Biochemist: The target is the YjeF N-terminal domain of the bifunctional NAD(P)H-hydrate repair enzyme Nnr from Thermofilum pendens: IKLLDREAAEKYGVKEEILMENAGASVARLAVSLIGLPMSAAVVCGPGNNGGDGLVAARHLSSMGADVKVFLVAAPDKLAGIVKENYERVVKAGIAVEVVDEERAEGLSEELSLFDVVVDALFGTGLSRPLEGVYRKVVEAINGSGSLVISVDIPSGVHGDTGQVLGVAVRADYTVTFGLPKLGNLMYPGAELGGELYVHHISYPRALLE

The starting minibinder has 82 residues: SWEAVKLRVEEKLKNGGYSEEMSKRARGLYEKMKVVINTDVDLEDVKKLKEKAEKMLKETKDEEKKAQLELIIFLLEVILNQ

Predicted starting complex, target first:
């Protein structure tokens, strides 16, 4: 029986870290399939699990031979759990990480434009309040970059249930969902902002054994 | 078959008085769901998505959002009855 990421963790005791590893790997594989190697990737990570998926994607992209830079929109000492663990793995792998505060966000678009792909891992389907401050500026920087954009789960700033924009939202060329999409991926404007939808079904027993 | 699903969606669009923009969005929707359905998806998750859409339909007053939700629900029902 094939299972969705989060329900596999609950039903069969699959640790959330394995699900995050598979999710990030699928994002990395999509990026390489679209662009090829050699390539450069900017990975924009928020403080939650969506950012964790991004950190895993960064490590996989680097291992596959991409030039990767992580833009972490969070204080590293405030990261917790598997997100913190994946942040530490990124650092140990020698991948460049830059912490983005509100001041840094003002010049970010120009730097993002230098990358072949920008991975939007700022916020996923759990977002419930309008994006403000640094998060708003980072979304605007992604949109202003002109680079190919892959969103993890849903474009950052799109409500996972309604598809409505919460303040500001990323306009992605591709969105990777893990299992069945949420209503926010299907309703407008979220459906349009997400670009082409890729559904990655992570089969726990097979993915674990590989 | 997926051809039968497509015909049922097109017939709904003809009968429903949808704007040109809404019809374009509906066609985009069933093409997205075709890709999803060709993936090995758990039908219980499809049921949960439909239930969420039905709850949201009851709560929304916006006619364009209602139309979107009705098309989503219709497509999901067709998928569940495959």
């Amino acid at each position: 029986i094939k299972l969705l990421d989060r329900e596999a963790a609950e039903k069969y005791g699959v640790k959330e870290e394995i699900l995050m590893e598979n999710a990030g790997a699928s994002v990395a594989r999509l990026a390489v399939s679209l662009i090829g190697l050699p390539m450069s990737a900017a990975v924009v990570c928020g403080p939650g699990n969506n950012g964790g998926d991004g950190l895993v994607a960064a490590r996989h992209l680097s291992s596959m031979g991409a030039d990767v830079k992580v833009f972490l929109v969070a204080a590293p000492d405030k990261l917790a759990g598997i997100v913190k663990e994946n942040y530490e793995r990124v650092v140990k792998a020698g991948i460049a990480v830059e912490v983005v505060d509100e001041e840094r966000a003002e010049g970010l678009s120009e730097e993002l434009s230098l990358f072949d792909v920008v991975v939007d891992a700022l916020f996923g389907t759990g977002l419930s309040r309008p994006l403000e401050g640094v998060y708003r500026k980072v979304v605007e920087a992604i949109n202003g970059s002109g680079s190919l954009v892959i969103s993890v789960d849903i474009p950052s700033g799109v409500h996972g249930d309604t598809g409505q924009v919460l303040g500001v939202a990323v306009r992605a060329d591709y969105t990777v969902t893990f299992g069945l999409p949420k209503l926010g991926n299907l309703m407008y404007p979220g459906a349009e902002l997400g670009g082409e939808l890729y559904v990655h079904h992570i089969s726990y027993p097979r993915a674990l054994l590989e | 078959s997926w051809e039968a699903v497509k015909l049922r969606v097109e017939e709904k669009l003809k009968n429903g008085g949808y704007s040109e923009e809404m019809s374009k969005r509906a066609r985009g929707l069933y093409e997205k769901m075709k890709v999803v359905i060709n993936t090995d998806v758990d039908l219980e998750d499809v049921k949960k998505l439909k239930e969420k859409a039905e709850k949201m339909l009851k709560e929304t007053k916006d006619e364009e959002k209602k139309a979107q939700l009705e098309l989503i629900i219709f497509l999901l029902e067709v998928i569940l009855n495959q």

Where do they meet?

Structural biologist: Binder helices 2 to 4 cover a largely hydrophobic target patch including Leu180, Leu183, Leu186, Met187, Tyr188 and Val199. Every structure and effect here comes from a computed prediction, not a measurement.

Biochemist: What's the verdict on binder mutations putting glutamate in place of Lys24, glutamine in place of Leu49 and lysine in place of Ala67?

Structural biologist: No real predicted change, so the start remains the incumbent, our best so far. On helix 3, Gln49 keeps leucine's contacts with target Leu180 and Leu183, and its amide adds a hydrogen bond to Pro181's backbone. The others lie outside the interface.

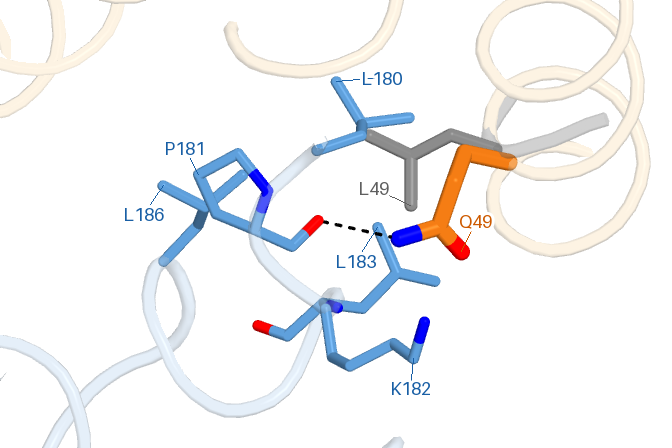
Glutamine (orange) in place of Leu49 (gray), with target Leu180, Pro181 and Leu183 (blue). In every panel, a dashed line is a polar contact in that particular model; the text goes by what most predictions agree on, which may be fewer bonds.

Biochemist: What would you anticipate from glutamine in place of both Arg25 and Leu49, with isoleucine in place of Leu29?

Structural biologist: A large predicted improvement, making this the incumbent. On helix 2, Ile29 shifts from target Leu186 to Tyr188, which position 25 still touches. Gln49 again bonds to Pro181 and now meets Lys182. Since it brought no gain in the previous step, the helix 2 mutations may matter, though neither is isolated.

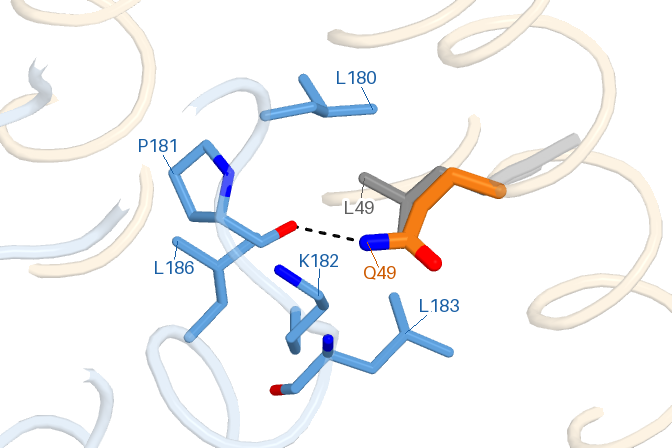
Glutamine in place of Leu49, with target Pro181 and Lys182.

Biochemist: Do glutamate in place of Lys14 and alanine in place of both Ser23 and Lys65 make the binder less effective?

Structural biologist: No, equally effective in the prediction; the incumbent stays. Ala65, on helix 4, nearly loses lysine's contact with target Met187, suggesting that contact is dispensable. The other positions are off the interface.

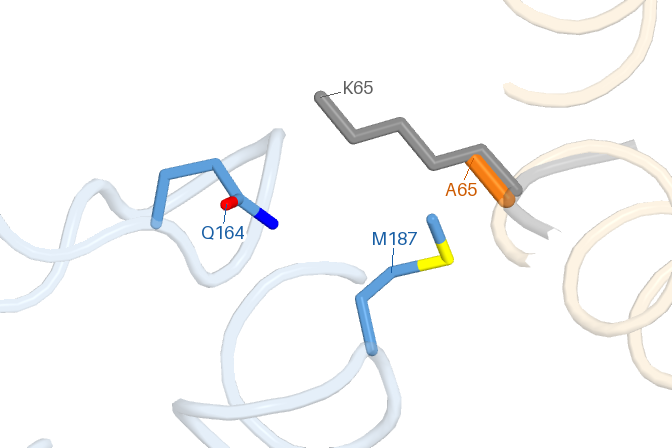
Alanine in place of Lys65, with target Gln164 and Met187.

Biochemist: Do glutamate in place of Asp40, asparagine in place of Asp42 and histidine in place of Met56 strengthen binding?

Structural biologist: No, predicted binding weakens, so they are dropped. The loop mutations at 40 and 42 leave their contacts unchanged. His56, on helix 3, trades packing against target Thr162 and Leu183 for a hydrogen bond to Asp161's backbone, perhaps a poor exchange for flexible, nonpolar methionine.

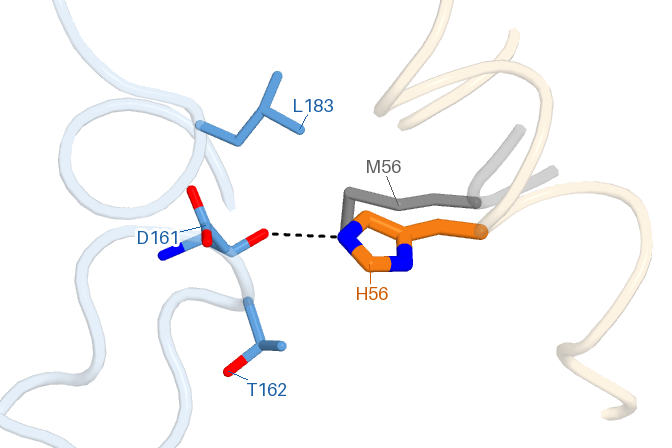
Histidine in place of Met56, with target Asp161, Thr162 and Leu183.

Biochemist: Suppose we had leucine in place of Trp2, alanine in place of Ser23 and glutamate in place of Lys24. A poorer binder?

Structural biologist: No, a slightly better one by prediction, and the new incumbent. None of the new residues consistently touches the target, so contacts don't explain it.

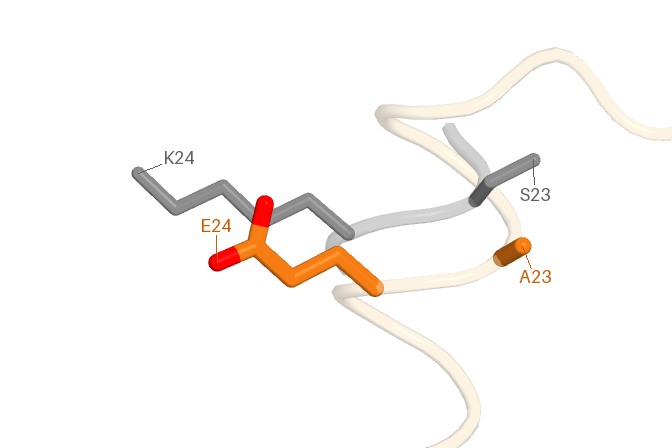
Glutamate in place of Lys24 and alanine in place of Ser23.

Biochemist: Is complex formation favored or disfavored by phenylalanine in place of Gln25 and tryptophan in place of both Ile29 and Lys32?

Structural biologist: Strongly disfavored, as modelled; the incumbent holds. Lys32 normally lies against target Leu186, Ala191 and Leu197 and hydrogen-bonds to Gly195's backbone. Three bulky rings may not fit, but the binder's placement is too uncertain to tell.

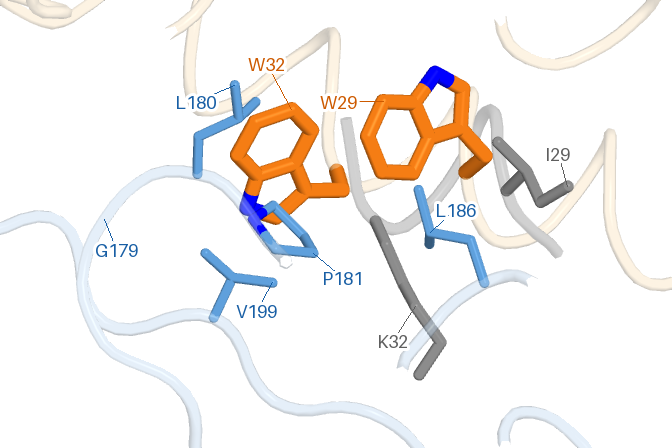
Tryptophan in place of Ile29 and Lys32, with target Leu186 and Val199, the old binder overlaid on the new pose.

Biochemist: Your verdict on lysine in place of Ala4, serine in place of Thr39 and tyrosine in place of Gln49?

Structural biologist: Unfavorable: weaker predicted binding, so none is kept. Position 4 makes no contact, and loop residue 39 loses target His201. Tyr49 still bonds to the target backbone, but binder Ala53 loses Leu183, so the ring may disturb neighboring packing.

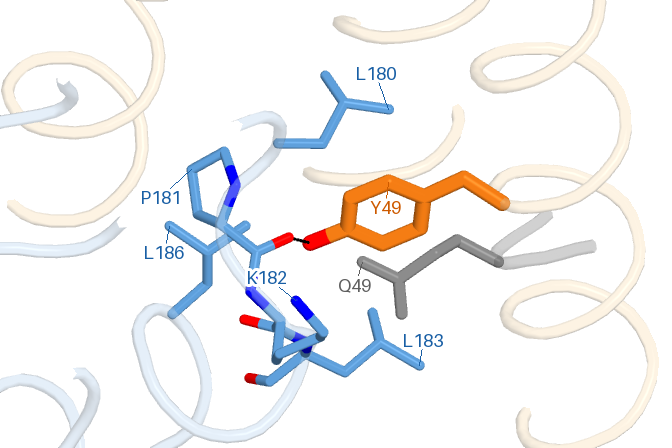
Tyrosine in place of Gln49, with target Pro181, Lys182 and Leu183.

Biochemist: What would you expect from isoleucine in place of Lys32, leucine in place of Thr39 and arginine in place of Met56?

Structural biologist: A steep predicted decline; the incumbent stays. Ile32 retains only target Leu186, lacking lysine's reach and hydrogen-bonding amine. Leu39 adds target Val199, and Arg56 exchanges Thr162 packing for a salt bridge to Asp161. Those gains apparently cannot offset the losses.

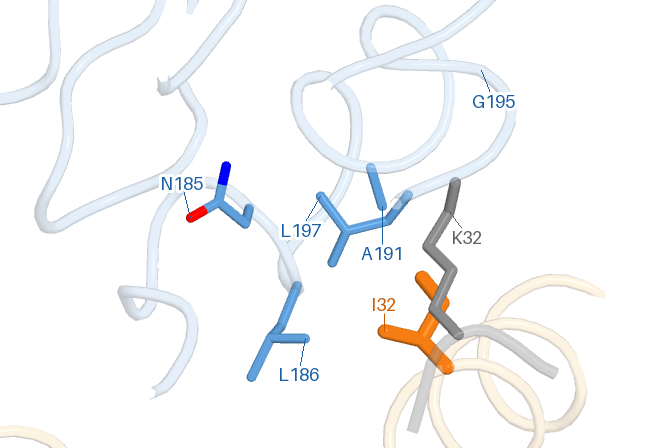
Isoleucine in place of Lys32, with target Leu186, Ala191 and Gly195.

Biochemist: Do glutamine in place of Asp42, tyrosine in place of Gln49 and glutamate in place of Gln68 make it less effective?

Structural biologist: Yes, far less by prediction, so they are discarded. Gln42 reaches target Arg206 and Tyr49 keeps the backbone bonds. However, Glu68 and Ile72 on helix 4 lose target Met187, and Ile29 loses Tyr188, which may be the costlier changes.

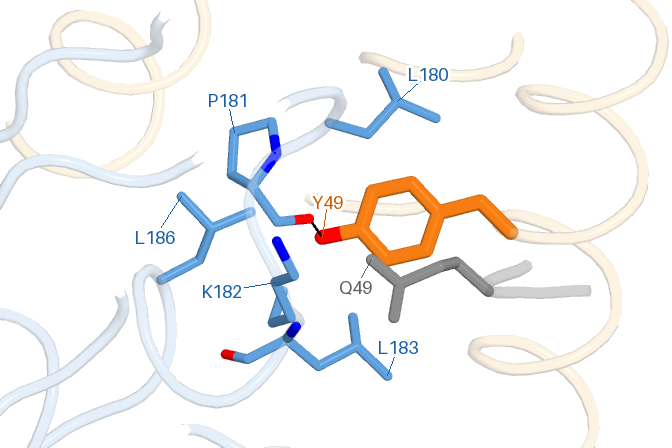
Tyrosine in place of Gln49, with target Leu180 through Leu183.

Biochemist: Is binding strengthened by phenylalanine in place of Lys12, alanine in place of Gly28 and glutamine in place of Met56?

Structural biologist: No, computed binding weakens, and the incumbent remains. Position 12 makes no contact and 28 only grazes target Tyr188. Like histidine earlier, Gln56 gives up target Thr162 for Asp161's backbone, again suggesting methionine's packing is more useful.

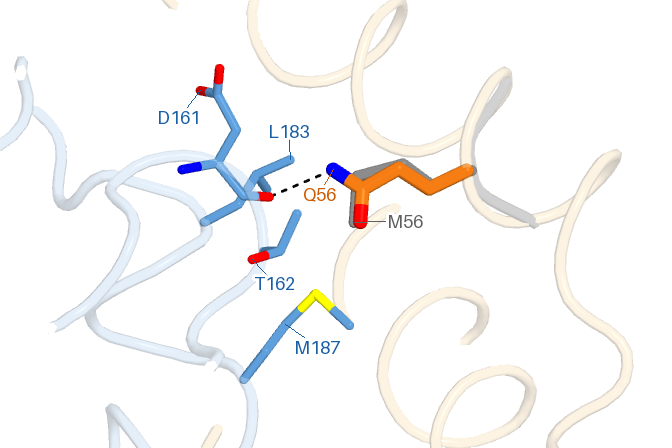
Glutamine in place of Met56, with target Asp161 and Thr162.

Biochemist: Suppose it carried tyrosine in place of Gln25, valine in place of Asp40 and phenylalanine in place of Gln68. Would it be poorer?

Structural biologist: Yes, much poorer as predicted; nothing carries forward. Asp40 only brushed target His201, but Gln25 and Gln68 both engaged Tyr188. Phenylalanine lacks glutamine's hydrogen-bonding amide, a possible cause, though the new arrangement is too unreliable to interpret.

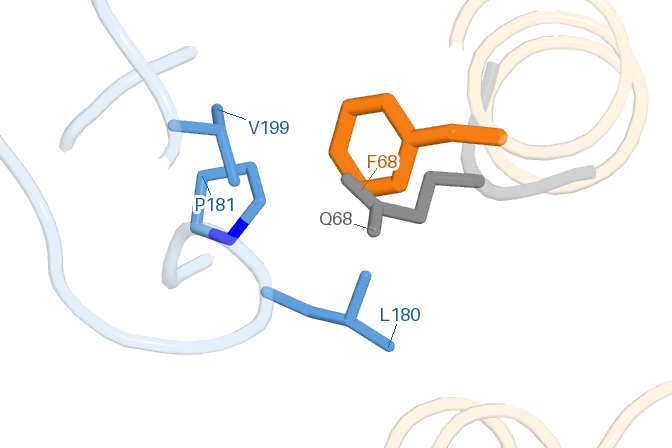
Phenylalanine in place of Gln68, with target Leu180, Pro181 and Val199, the old binder overlaid on the new pose.

Biochemist: Do glutamate in place of both Lys14 and Asp45, and glycine in place of Ala26, favor or disfavor the complex?

Structural biologist: They slightly favor it in the prediction, giving a new incumbent. Positions 14 and 26 don't contact the target. Glu45, on helix 3, rests against target Leu180, which the shorter aspartate hardly reached. That may help, although Gln49 loses its Pro181 bond.

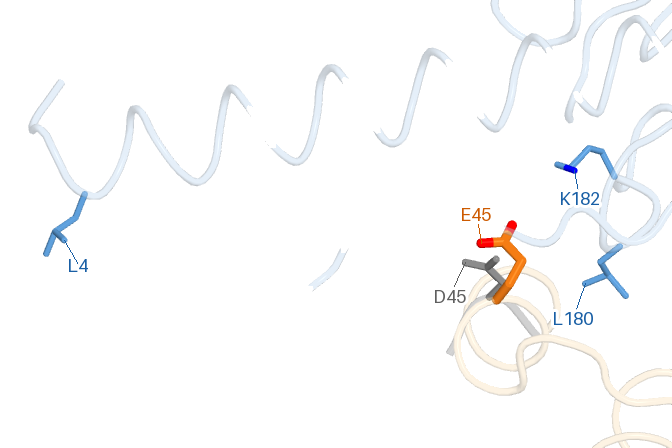
Glutamate in place of Asp45, with target Leu4, Leu180 and Lys182.

Biochemist: What's the verdict on phenylalanine in place of Gln25, aspartate in place of Glu45 and tyrosine in place of Gln49?

Structural biologist: Much weaker predicted binding; the incumbent stands. Both rings reach target Leu186, but Asp45 withdraws from Leu180, Ile29 loses Tyr188 and Met56 loses Thr162. The added bulk may displace existing packing.

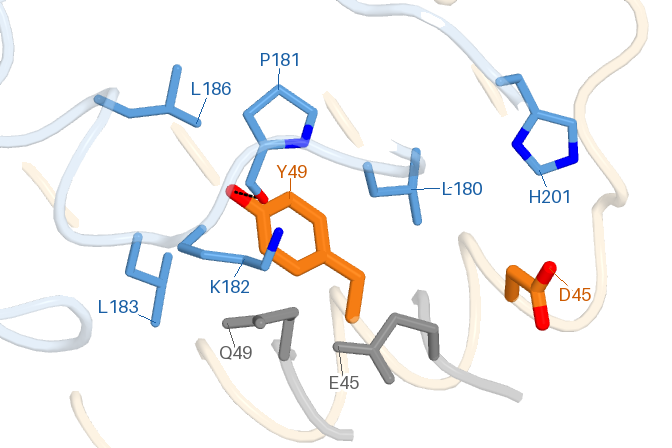
Tyrosine in place of Gln49 and aspartate in place of Glu45, with target Leu180, Leu186 and His201.

Biochemist: What do you anticipate with phenylalanine in place of Gln25, tyrosine in place of Gln49 and glycine in place of Gln68?

Structural biologist: A large predicted decline, so this step is set aside. Phe25 adds target Met187 and Tyr49 adds backbone bonds. But Gly68, lacking a side chain, surrenders target Tyr188 and nearly all contact with Met187, while Ile29 again loses Tyr188.

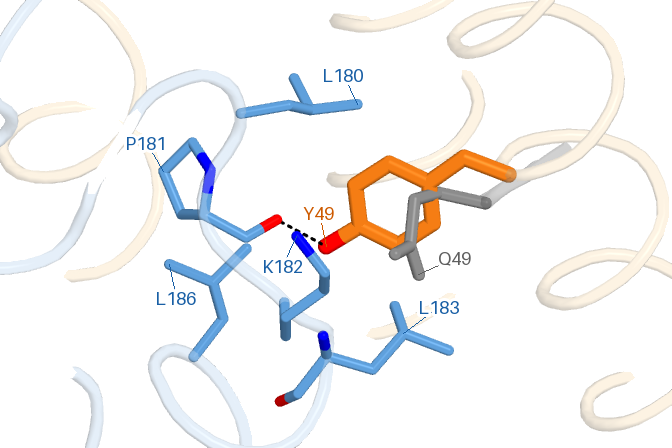
Tyrosine in place of Gln49, with target Pro181 and Leu183.

Biochemist: Is it less effective with proline in place of Val35, aspartate in place of Glu45 and alanine in place of Lys65?

Structural biologist: No, about equally effective as modelled, and the incumbent stays. Pro35 keeps target Val199, despite proline's tendency to disrupt helices. Ala65 nearly loses Met187, and Asp45 leaves Leu180 and sits near the target's like-charged Glu7. A new salt bridge from binder Asp40 to target Arg206 may compensate.

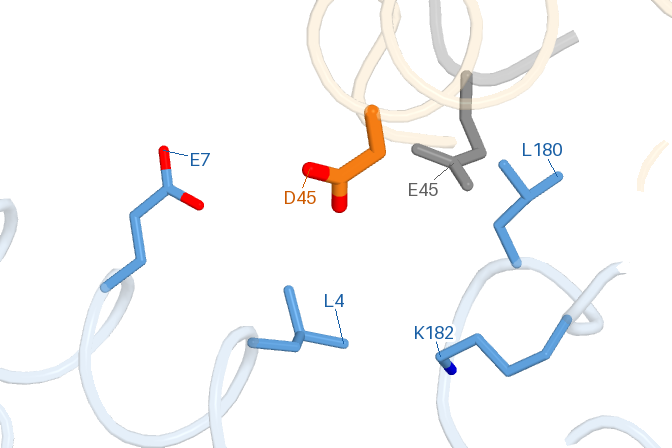
Aspartate in place of Glu45, with target Glu7 and Leu180.

Biochemist: Which design is best overall?

Structural biologist: The incumbent, carrying Leu2, Glu14, Ala23, Glu24, Gln25, Gly26, Ile29, Glu45 and Gln49. Its interface is confidently modelled, and its predicted binding far exceeds the start's: SLEAVKLRVEEKLENGGYSEEMAEQGRGIYEKMKVVINTDVDLEEVKKQKEKAEKMLKETKDEEKKAQLELIIFLLEVILNQ

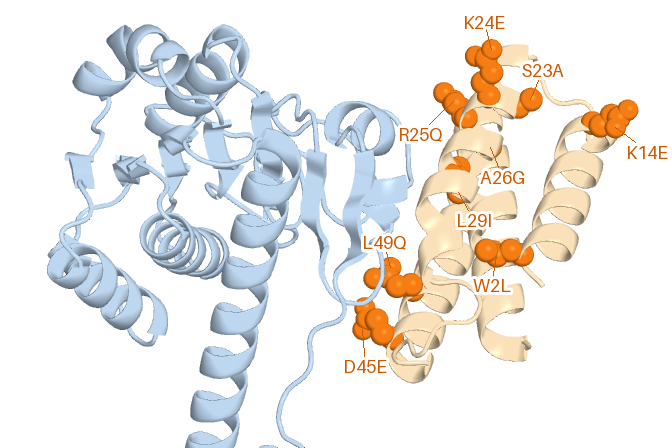
The final complex, target pale blue and binder pale orange, with mutated side chains as orange spheres.

Biochemist: So what does this target want?

Structural biologist: The predictions favor moderately sized nonpolar side chains over its hydrophobic patch: binder Ile29 on Tyr188, Met33 on Leu186, Val35 and Val36 on Val199, and Leu69 and Ile72 on Met187, with Met56 against Thr162.

They also favor long, flexible polar residues that pack and, in several cases, bond too: binder Lys32 to the backbone of target Ala191 and Gly195, Gln68 to Tyr188's backbone, Lys52 to Asp161, and Glu45 and Gln49 against Leu180.

They disfavor aromatics at 25 or 49 and replacing Lys32, Met56 or Gln68, though these mutations always came with others. Above all, they argue against gaining contacts at the expense of packing on target Tyr188.